The target is transcription elongation factor 1 homolog: MGKRKSSRKPQGSKKREPLETQFTCLFCNHPKAVTCKIDTTARIGYLKCKVCGQEWSHDTDALSEPIDVYSLWIDACEEVNKEN

The starting design is a 66-residue minibinder: MSEEEERKKRLWRRLKRQAIQGILQMKEQGIIDEEKIREFIENFAEKFAEIGMLEKFLRMVKIILN

In silico complex, binder last:
């Protein structure tokens, strides 16, 4: 007994689960070797592997997150694998 | 493009995020049980099939697990 909810200020913790920004490299398979970043102004996402040095970029939209850049990279690798 | 197709596009993006995170998490935890991996894939395959993206999901899995 004695529950008190008093939230006058929006000081409630902004608990957002952080989306990952580091991923396993598709070329060297080192975990967390690839870092994905997004330039929200230019709407370009890019990534770089700190182990093997792979770099890649692609257009993004306003709702894109770093994991979406990784997802697009998977799609691109899929196409290269198909055609030599 | 209908409103329904736009909602499917947003769902597609969300499902891809979840699938990628789940697969990579299993790899990092050392989960190499083929049966558990297959179970995970089959569960997501059903969801992706509902939005017409099953083939792309399966290719994504192959690339990540390679």
């Amino acid at each position: 007994m004695g529950k008190r909810k008093s939230s006058r200020k929006p000081q409630g913790s902004k608990k957002r689960e952080p989306l990952e920004t580091q991923f396993t490299c598709l070329f060297c398979n080192h975990p967390k070797a690839v870092t994905c970043k997004i330039d929200t102004t230019a709407r370009i996402g890019y990534l770089k592997c700190k182990v093997c040095g792979q770099e890649w970029s692609h257009d993004t939209d306003a709702l894109s997150e770093p994991i979406d850049v990784y997802s697009l990279w998977i799609d691109a690798c899929e196409e290269v694998n198909k055609e030599n | 493009m209908s409103e329904e197709e736009e909602r499917k596009k947003r769902l597609w993006r969300r499902l891809k995020r979840q699938a990628i995170q789940g697969i990579l998490q299993m790899k990092e935890q050392g989960i190499i049980d083929e049966e558990k991996i297959r179970e995970f894939i089959e569960n997501f395959a059903e969801k992706f099939a509902e939005i017409g993206m099953l083939e792309k999901f399966l290719r994504m899995v192959k690339i990540i697990l390679n």

The site centres on a target helix whose I67, Y70 and I74 form a hydrophobic patch with nearby F23 and L26, edged by the acidic D61, D68, D75 and E78. The binder covers it with helices 1 and 3. Below, residues belong to the binder unless marked as the target's. All structures and binding effects here are computed predictions, not experimental measurements.

## Mutant 1: K16R, Q25R, N66Q

In the starting design, K16 hydrogen-bonds to target S71 and pairs with target D75, Q25 has no stable contact, and N66 grazes target N29. The mutant is predicted to bind more tightly and becomes the current lead. R16 keeps the hydrogen bond, K56 gains a salt bridge to target E78, and I63 reaches target C77. No single substitution can be credited.

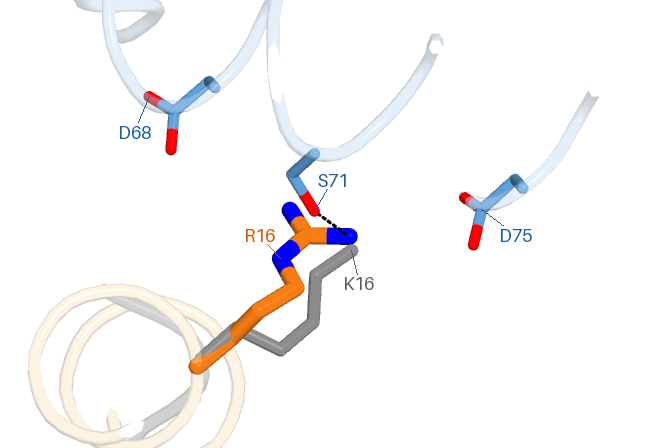
K16R beside target D68, S71 and D75, with the old side chain gray, the new one orange and target residues blue. The close-ups each come from a single predicted structure, whose polar contacts are dashed; only those that persist from model to model count as bonds in the text.

## Mutant 2: R16N, R17D, E28Q

R16 contacts target S71, R17 bonds to target D68 and the target's L63 backbone, and E28 rests on target P31. Computed binding goes down sharply, and no reliable pose emerges. Placing aspartate beside target D68 probably turns attraction into repulsion.

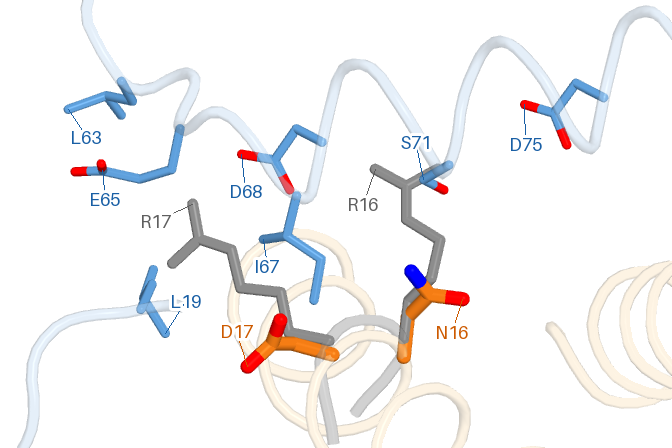
R17D and R16N overlaid on the earlier pose, near target L63, E65, D68, S71 and D75.

## Mutant 3: R16N, L24H, K27N

R16 and K27 hydrogen-bond to target S71 and N29 respectively, while L24 lies against target F23 and Y70. Computed binding is essentially unchanged, and the current lead stays. N16 keeps its hydrogen bond, and H24 retains the aromatic packing while bonding to target Y70 and the target's T24 backbone. These gains may offset the bond lost at position 27.

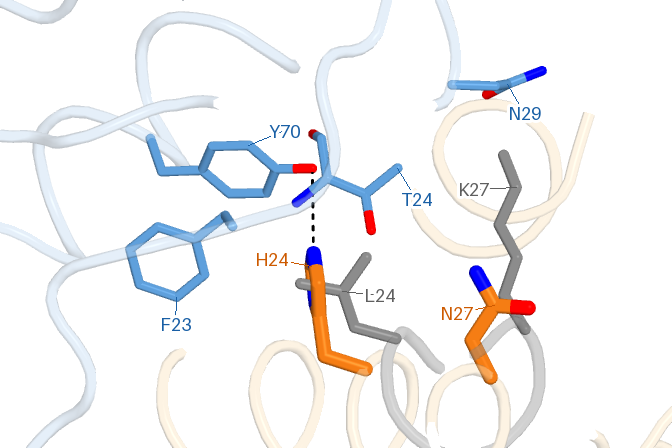
L24H and K27N with target F23, T24, N29 and Y70.

## Mutant 4: I20G, K27D, K56F

I20 nestles among target I67, Y70, S71 and I74, K27 bonds to target N29, and K56 pairs with target D75 and E78. The substitutions are expected to reduce affinity greatly, and the binder cannot be placed with confidence. Glycine likely leaves a central cavity, while losing both lysines weakens attraction to the acidic site.

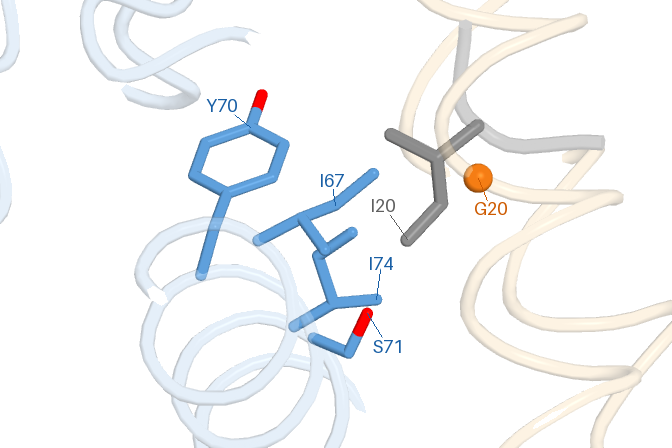
I20G with target I67, Y70, S71 and I74.

## Mutant 5: R17Y, I20M, K27L

R17 pairs with target D68, I20 fills the hydrophobic patch, and K27 bonds to target N29. This mutant is predicted to bind far more weakly, with no dependable pose. Tyrosine cannot replace the salt bridge, and flexible methionine may fit less well than branched isoleucine.

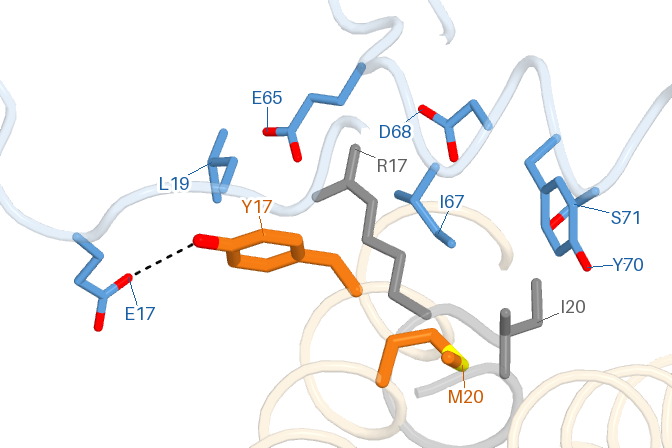
R17Y and I20M near target E65, I67, D68 and Y70.

## Mutant 6: K56H, I63Y, Q66H

K56 pairs with target D75 and E78, I63 lies against target L26, I74, C77 and E78, and Q66 brushes target N29 and N81. Computed binding goes down. H56 offers only a hydrogen bond to target D75, Y63 trades target I74 for N81, and H66 has no stable partner. Weaker charge pairing and displaced packing are both plausible causes.

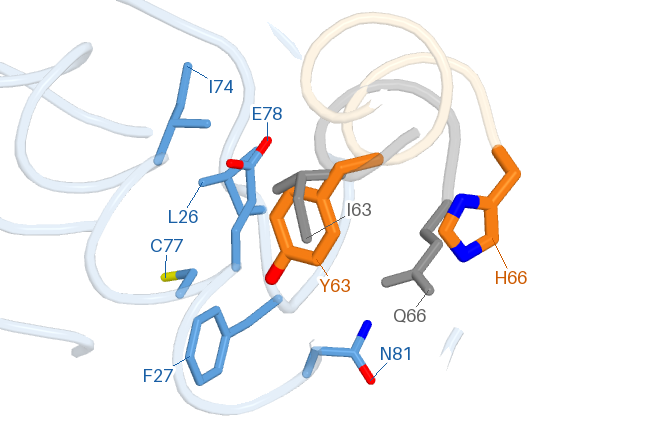
I63Y and Q66H near target L26, I74, C77, E78 and N81.

## Mutant 7: R13Q, R16A, R17F

R13 and R17 form salt bridges with target D61 and D68 respectively, and R16 bonds to target S71. Replacing them is expected to reduce affinity severely. The pose is uncertain, perhaps because helix 1 loses much of the charge that matches the acidic rim.

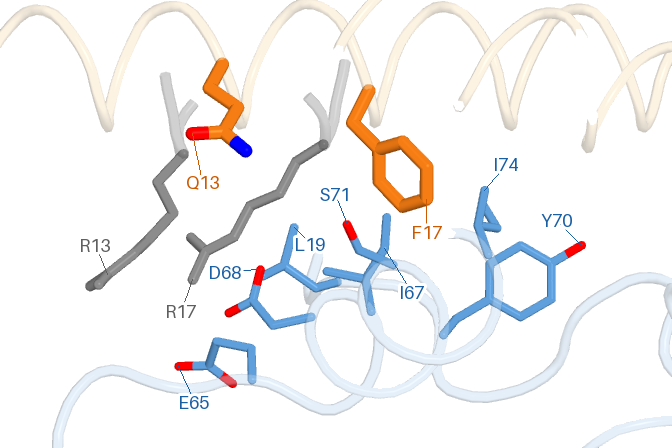
R17F and R13Q overlaid on the earlier pose, near target L19, E65, I67 and D68.

## Mutant 8: Q21Y, R59H, M60V

Q21 touches target I67, R59 pairs with target E78, and M60 covers target I74. The mutant is predicted to bind more weakly. Y21 adds contact with target E20 and V60 still reaches target I74, but H59 exchanges its salt bridge for a hydrogen bond and K56 loses target D75. The lost ion pairs may outweigh the added packing.

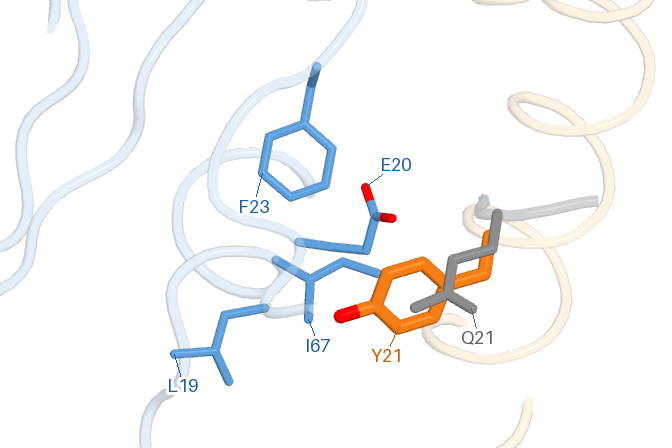
Q21Y with target L19, E20, F23 and I67.

## Mutant 9: L11I, R14Y, Q18Y

None of the three old residues touches the target consistently. Computed binding goes up, making this the current lead. The new side chains also lack stable contacts, so their own interactions do not explain the gain. The effect may be indirect, since Q21 now reaches target L19 and the target's E20 backbone.

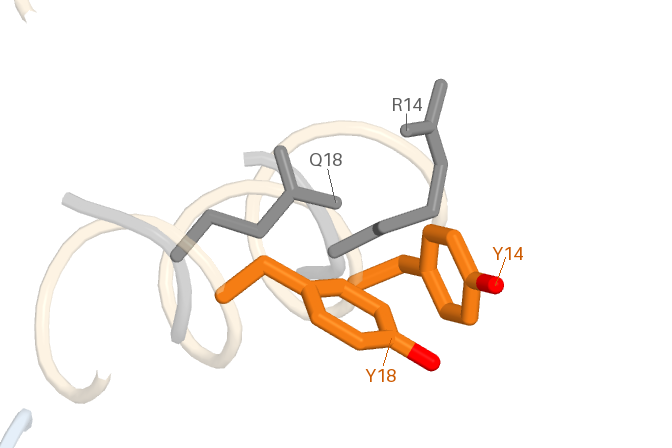
Q18Y and R14Y, with no target residue close enough to draw.

## Mutant 10: M1S, R16K, R25E

In the current lead, M1 has no stable contact, R16 touches target S71 and pairs with target D75, and R25 pairs with target E17. The mutant is predicted to bind much more weakly. K16 bonds to target S71, but positions 16, 25 and 56 lose their salt bridges. E25 may be repelled by the target's acidic loop.

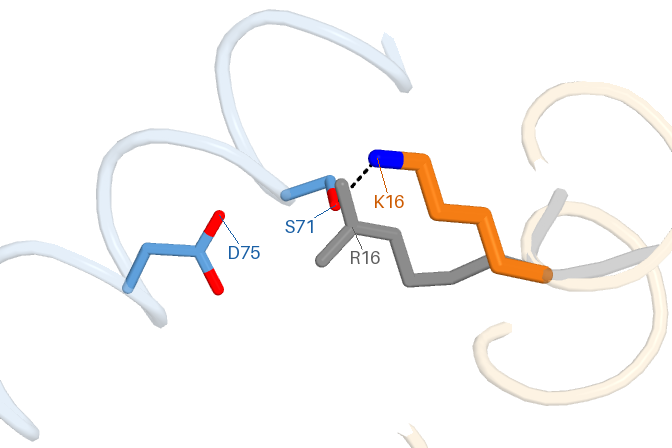
R16K with target S71 and D75.

## Mutant 11: R16W, I20A, I64L

R16 contacts target S71 and D75, I20 occupies the central patch, and I64 touches target I74. Computed binding goes down steeply. W16 lies on target S71 without a salt bridge, and A20 no longer holds any target contact. L64 adds target Y70, apparently too little to compensate.

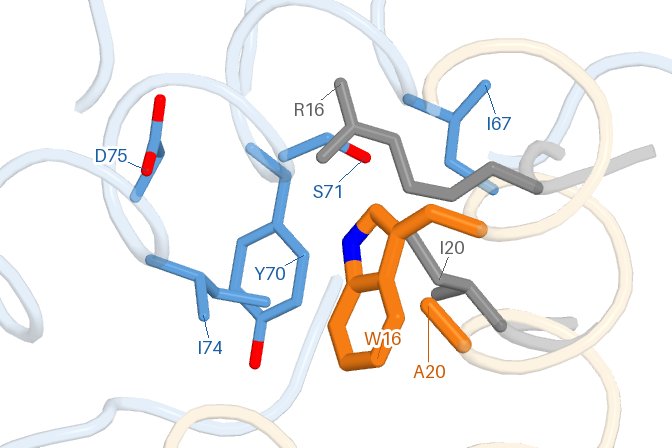
I20A and R16W with target I67, Y70, S71, I74 and D75.

## Mutant 12: I20L, L24G, R25M

I20 and L24 cover the hydrophobic patch, both touching target Y70, and R25 pairs with target E17. The changes are expected to reduce affinity greatly, and no trustworthy pose results. Glycine removes packing and may destabilise the helix, though the other substitutions could also contribute.

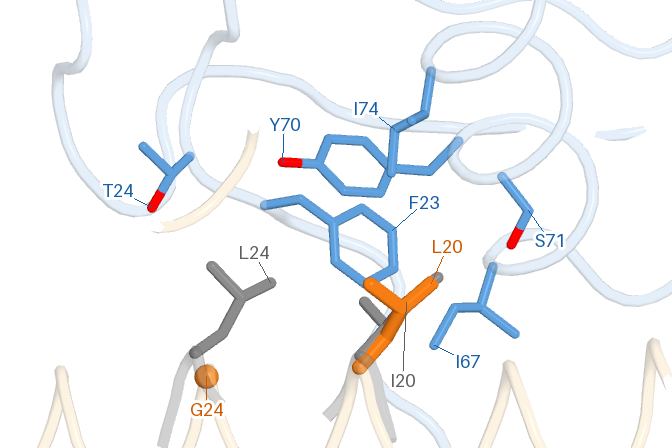
I20L and L24G overlaid on the earlier pose, near target F23, I67, Y70 and I74.

## Mutant 13: I20F, Q21F

I20 sits against the target helix, while Q21 contacts target L19, E20 and I67. This pair is predicted to bind far more weakly, with its placement unresolved. Adjacent aromatic rings may crowd the site, and the F21 side chain cannot hydrogen-bond to the target backbone.

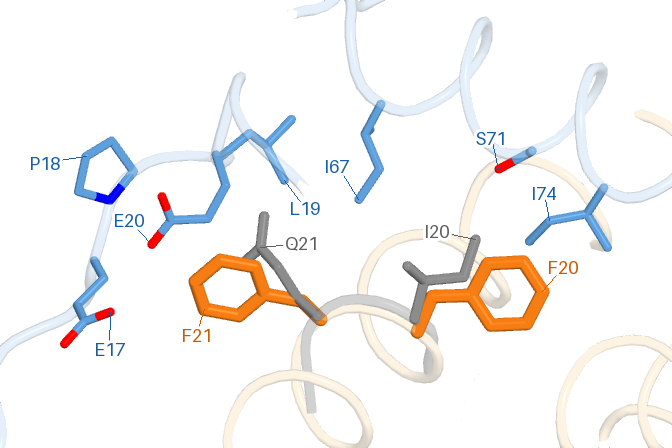
Q21F and I20F overlaid on the earlier pose, near target L19, E20, I67 and I74.

## Mutant 14: R16K, R25E

R16 and R25 pair with target D75 and E17 respectively. Computed binding goes down sharply, as in mutant 10, so that loss does not require M1S. Here K16 keeps the salt bridge while E25 has no partner, which points to the charge reversal as the likelier cause.

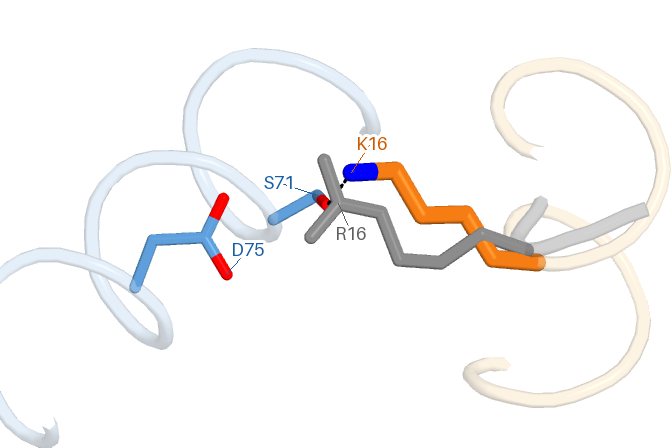
R16K beside target S71 and D75.

## Mutant 15: R13H, I20Y, R25Y

R13 pairs with target D61, I20 fills the central patch, and R25 pairs with target E17. The mutant is predicted to bind much more weakly and lacks a reliable pose. Tyrosine may be too bulky at position 20, and both arginine charges are gone.

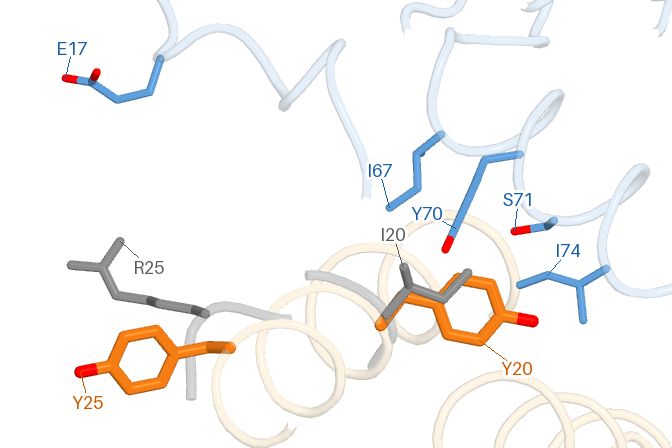
I20Y and R25Y with target E17, I67, Y70, S71 and I74.

## Mutant 16: R16A, K27E

R16 contacts target S71 and D75, and K27 bonds to target N29. Together the substitutions are expected to reduce affinity strongly. A16 only grazes target I67, E27 loses the hydrogen bond, and E28 sits near the like-charged target E20. A more negative binder probably suits this acidic surface poorly.

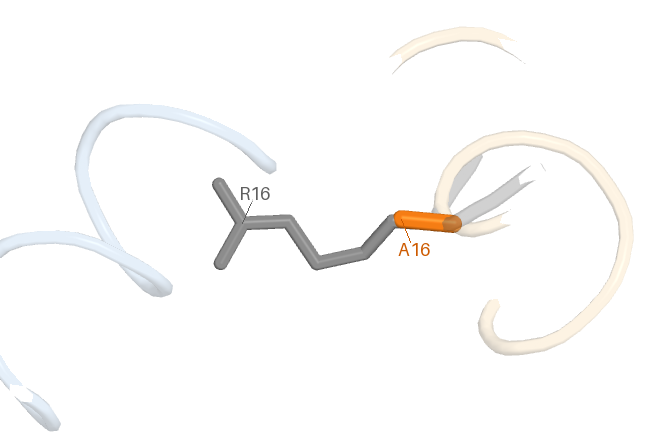
R16A with the old binder overlaid on the new pose and no target residue close enough to draw.

## Mutant 17: K9A, R16K

K9 has no stable contact, while R16 touches target S71 and pairs with target D75. The mutant is predicted to bind much more tightly and becomes the current lead. A9 has no stable contact either and K16 merely brushes target S71, but R13 gains target L63 and S64, and R17 adds packing against target D68. Alanine may stabilise helix 1, though neither substitution is isolated and the contacts do not clearly explain so large a gain.

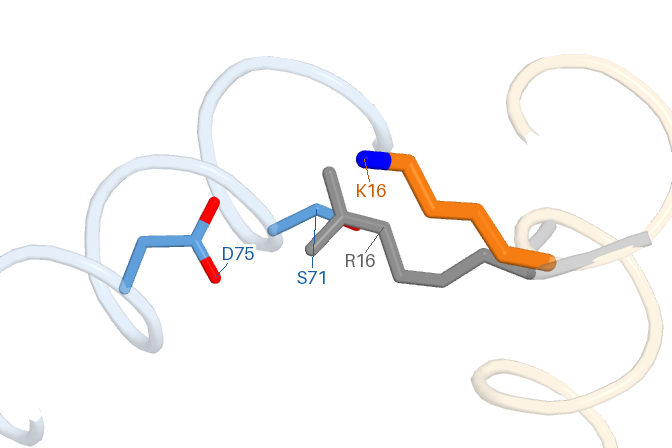
R16K near target S71 and D75.

## Mutant 18: R13I, R17H

R13 engages target D61, L63 and S64, while R17 lies along target L19, E65 and I67 and bonds to target L63 and D68. Computed binding goes down drastically, leaving no credible pose. Both replacements probably lack the reach and charge these contacts need.

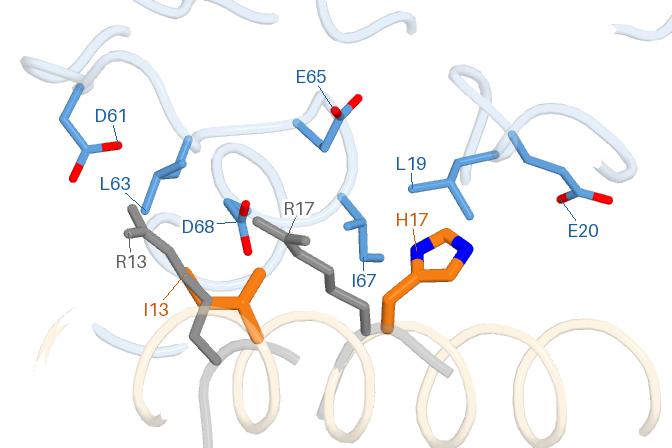
R17H and R13I near target D61, L63, E65, I67 and D68.

## Mutant 19: R17N, Y18L, R59I

R17 and R59 pair with target D68 and E78 respectively, and Y18 now rests on target L19. The mutant is predicted to bind far more weakly. N17 hydrogen-bonds to target D68 and I59 touches target E78, but both salt bridges vanish and L18 loses contact. Renewed pairing of K16 with target D75 seems insufficient to compensate.

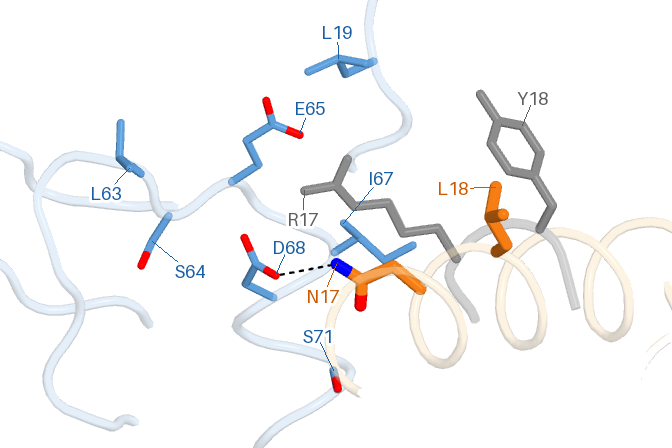
R17N and Y18L near target L19, L63, I67 and D68.

## Final design

The best design carries forward mutants 1, 9 and 17 and is predicted to bind much more tightly than the start. Its net substitutions are K9A, L11I, R14Y, Q18Y, Q25R and N66Q, with position 16 back to lysine.

Final sequence: MSEEEERKARIWRYLKRYAIQGILRMKEQGIIDEEKIREFIENFAEKFAEIGMLEKFLRMVKIILQ

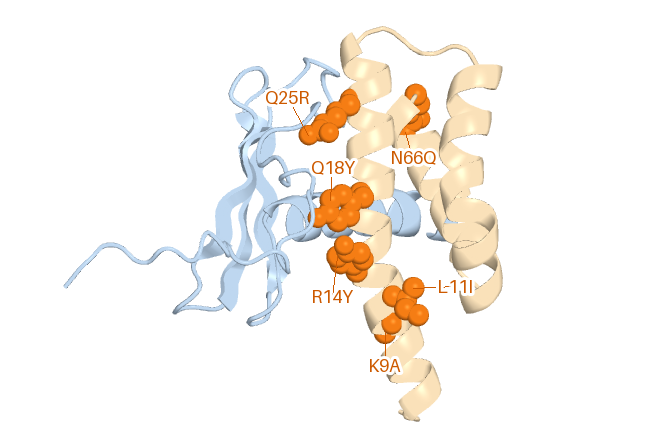
The final complex, with the target pale blue, the binder pale orange and side chains that differ from the start as orange spheres.

## What this target wants

The predictions favor a compact hydrophobic centre: I20, M60, I63 and I64 around target I74, and L24 against target F23 and Y70. Position 24 accepts histidine in one combination. Around this centre they favor long, positive side chains: R13 for target D61, R17 for target D68, R25 for target E17 and E20, and K56 and R59 for the target's D75 and E78 patch. Q21 and K27 add hydrogen bonds, and Y18 covers target L19. Position 16 appears more permissive, and positions outside the interface are worth varying.

The predictions disfavor replacing R13 or R17, changing the size or shape of I20, putting acids at positions 25 or 27, and trading the helix 3 salt bridges for histidine hydrogen bonds. Every mutant combines substitutions, so these preferences for individual positions remain inferences.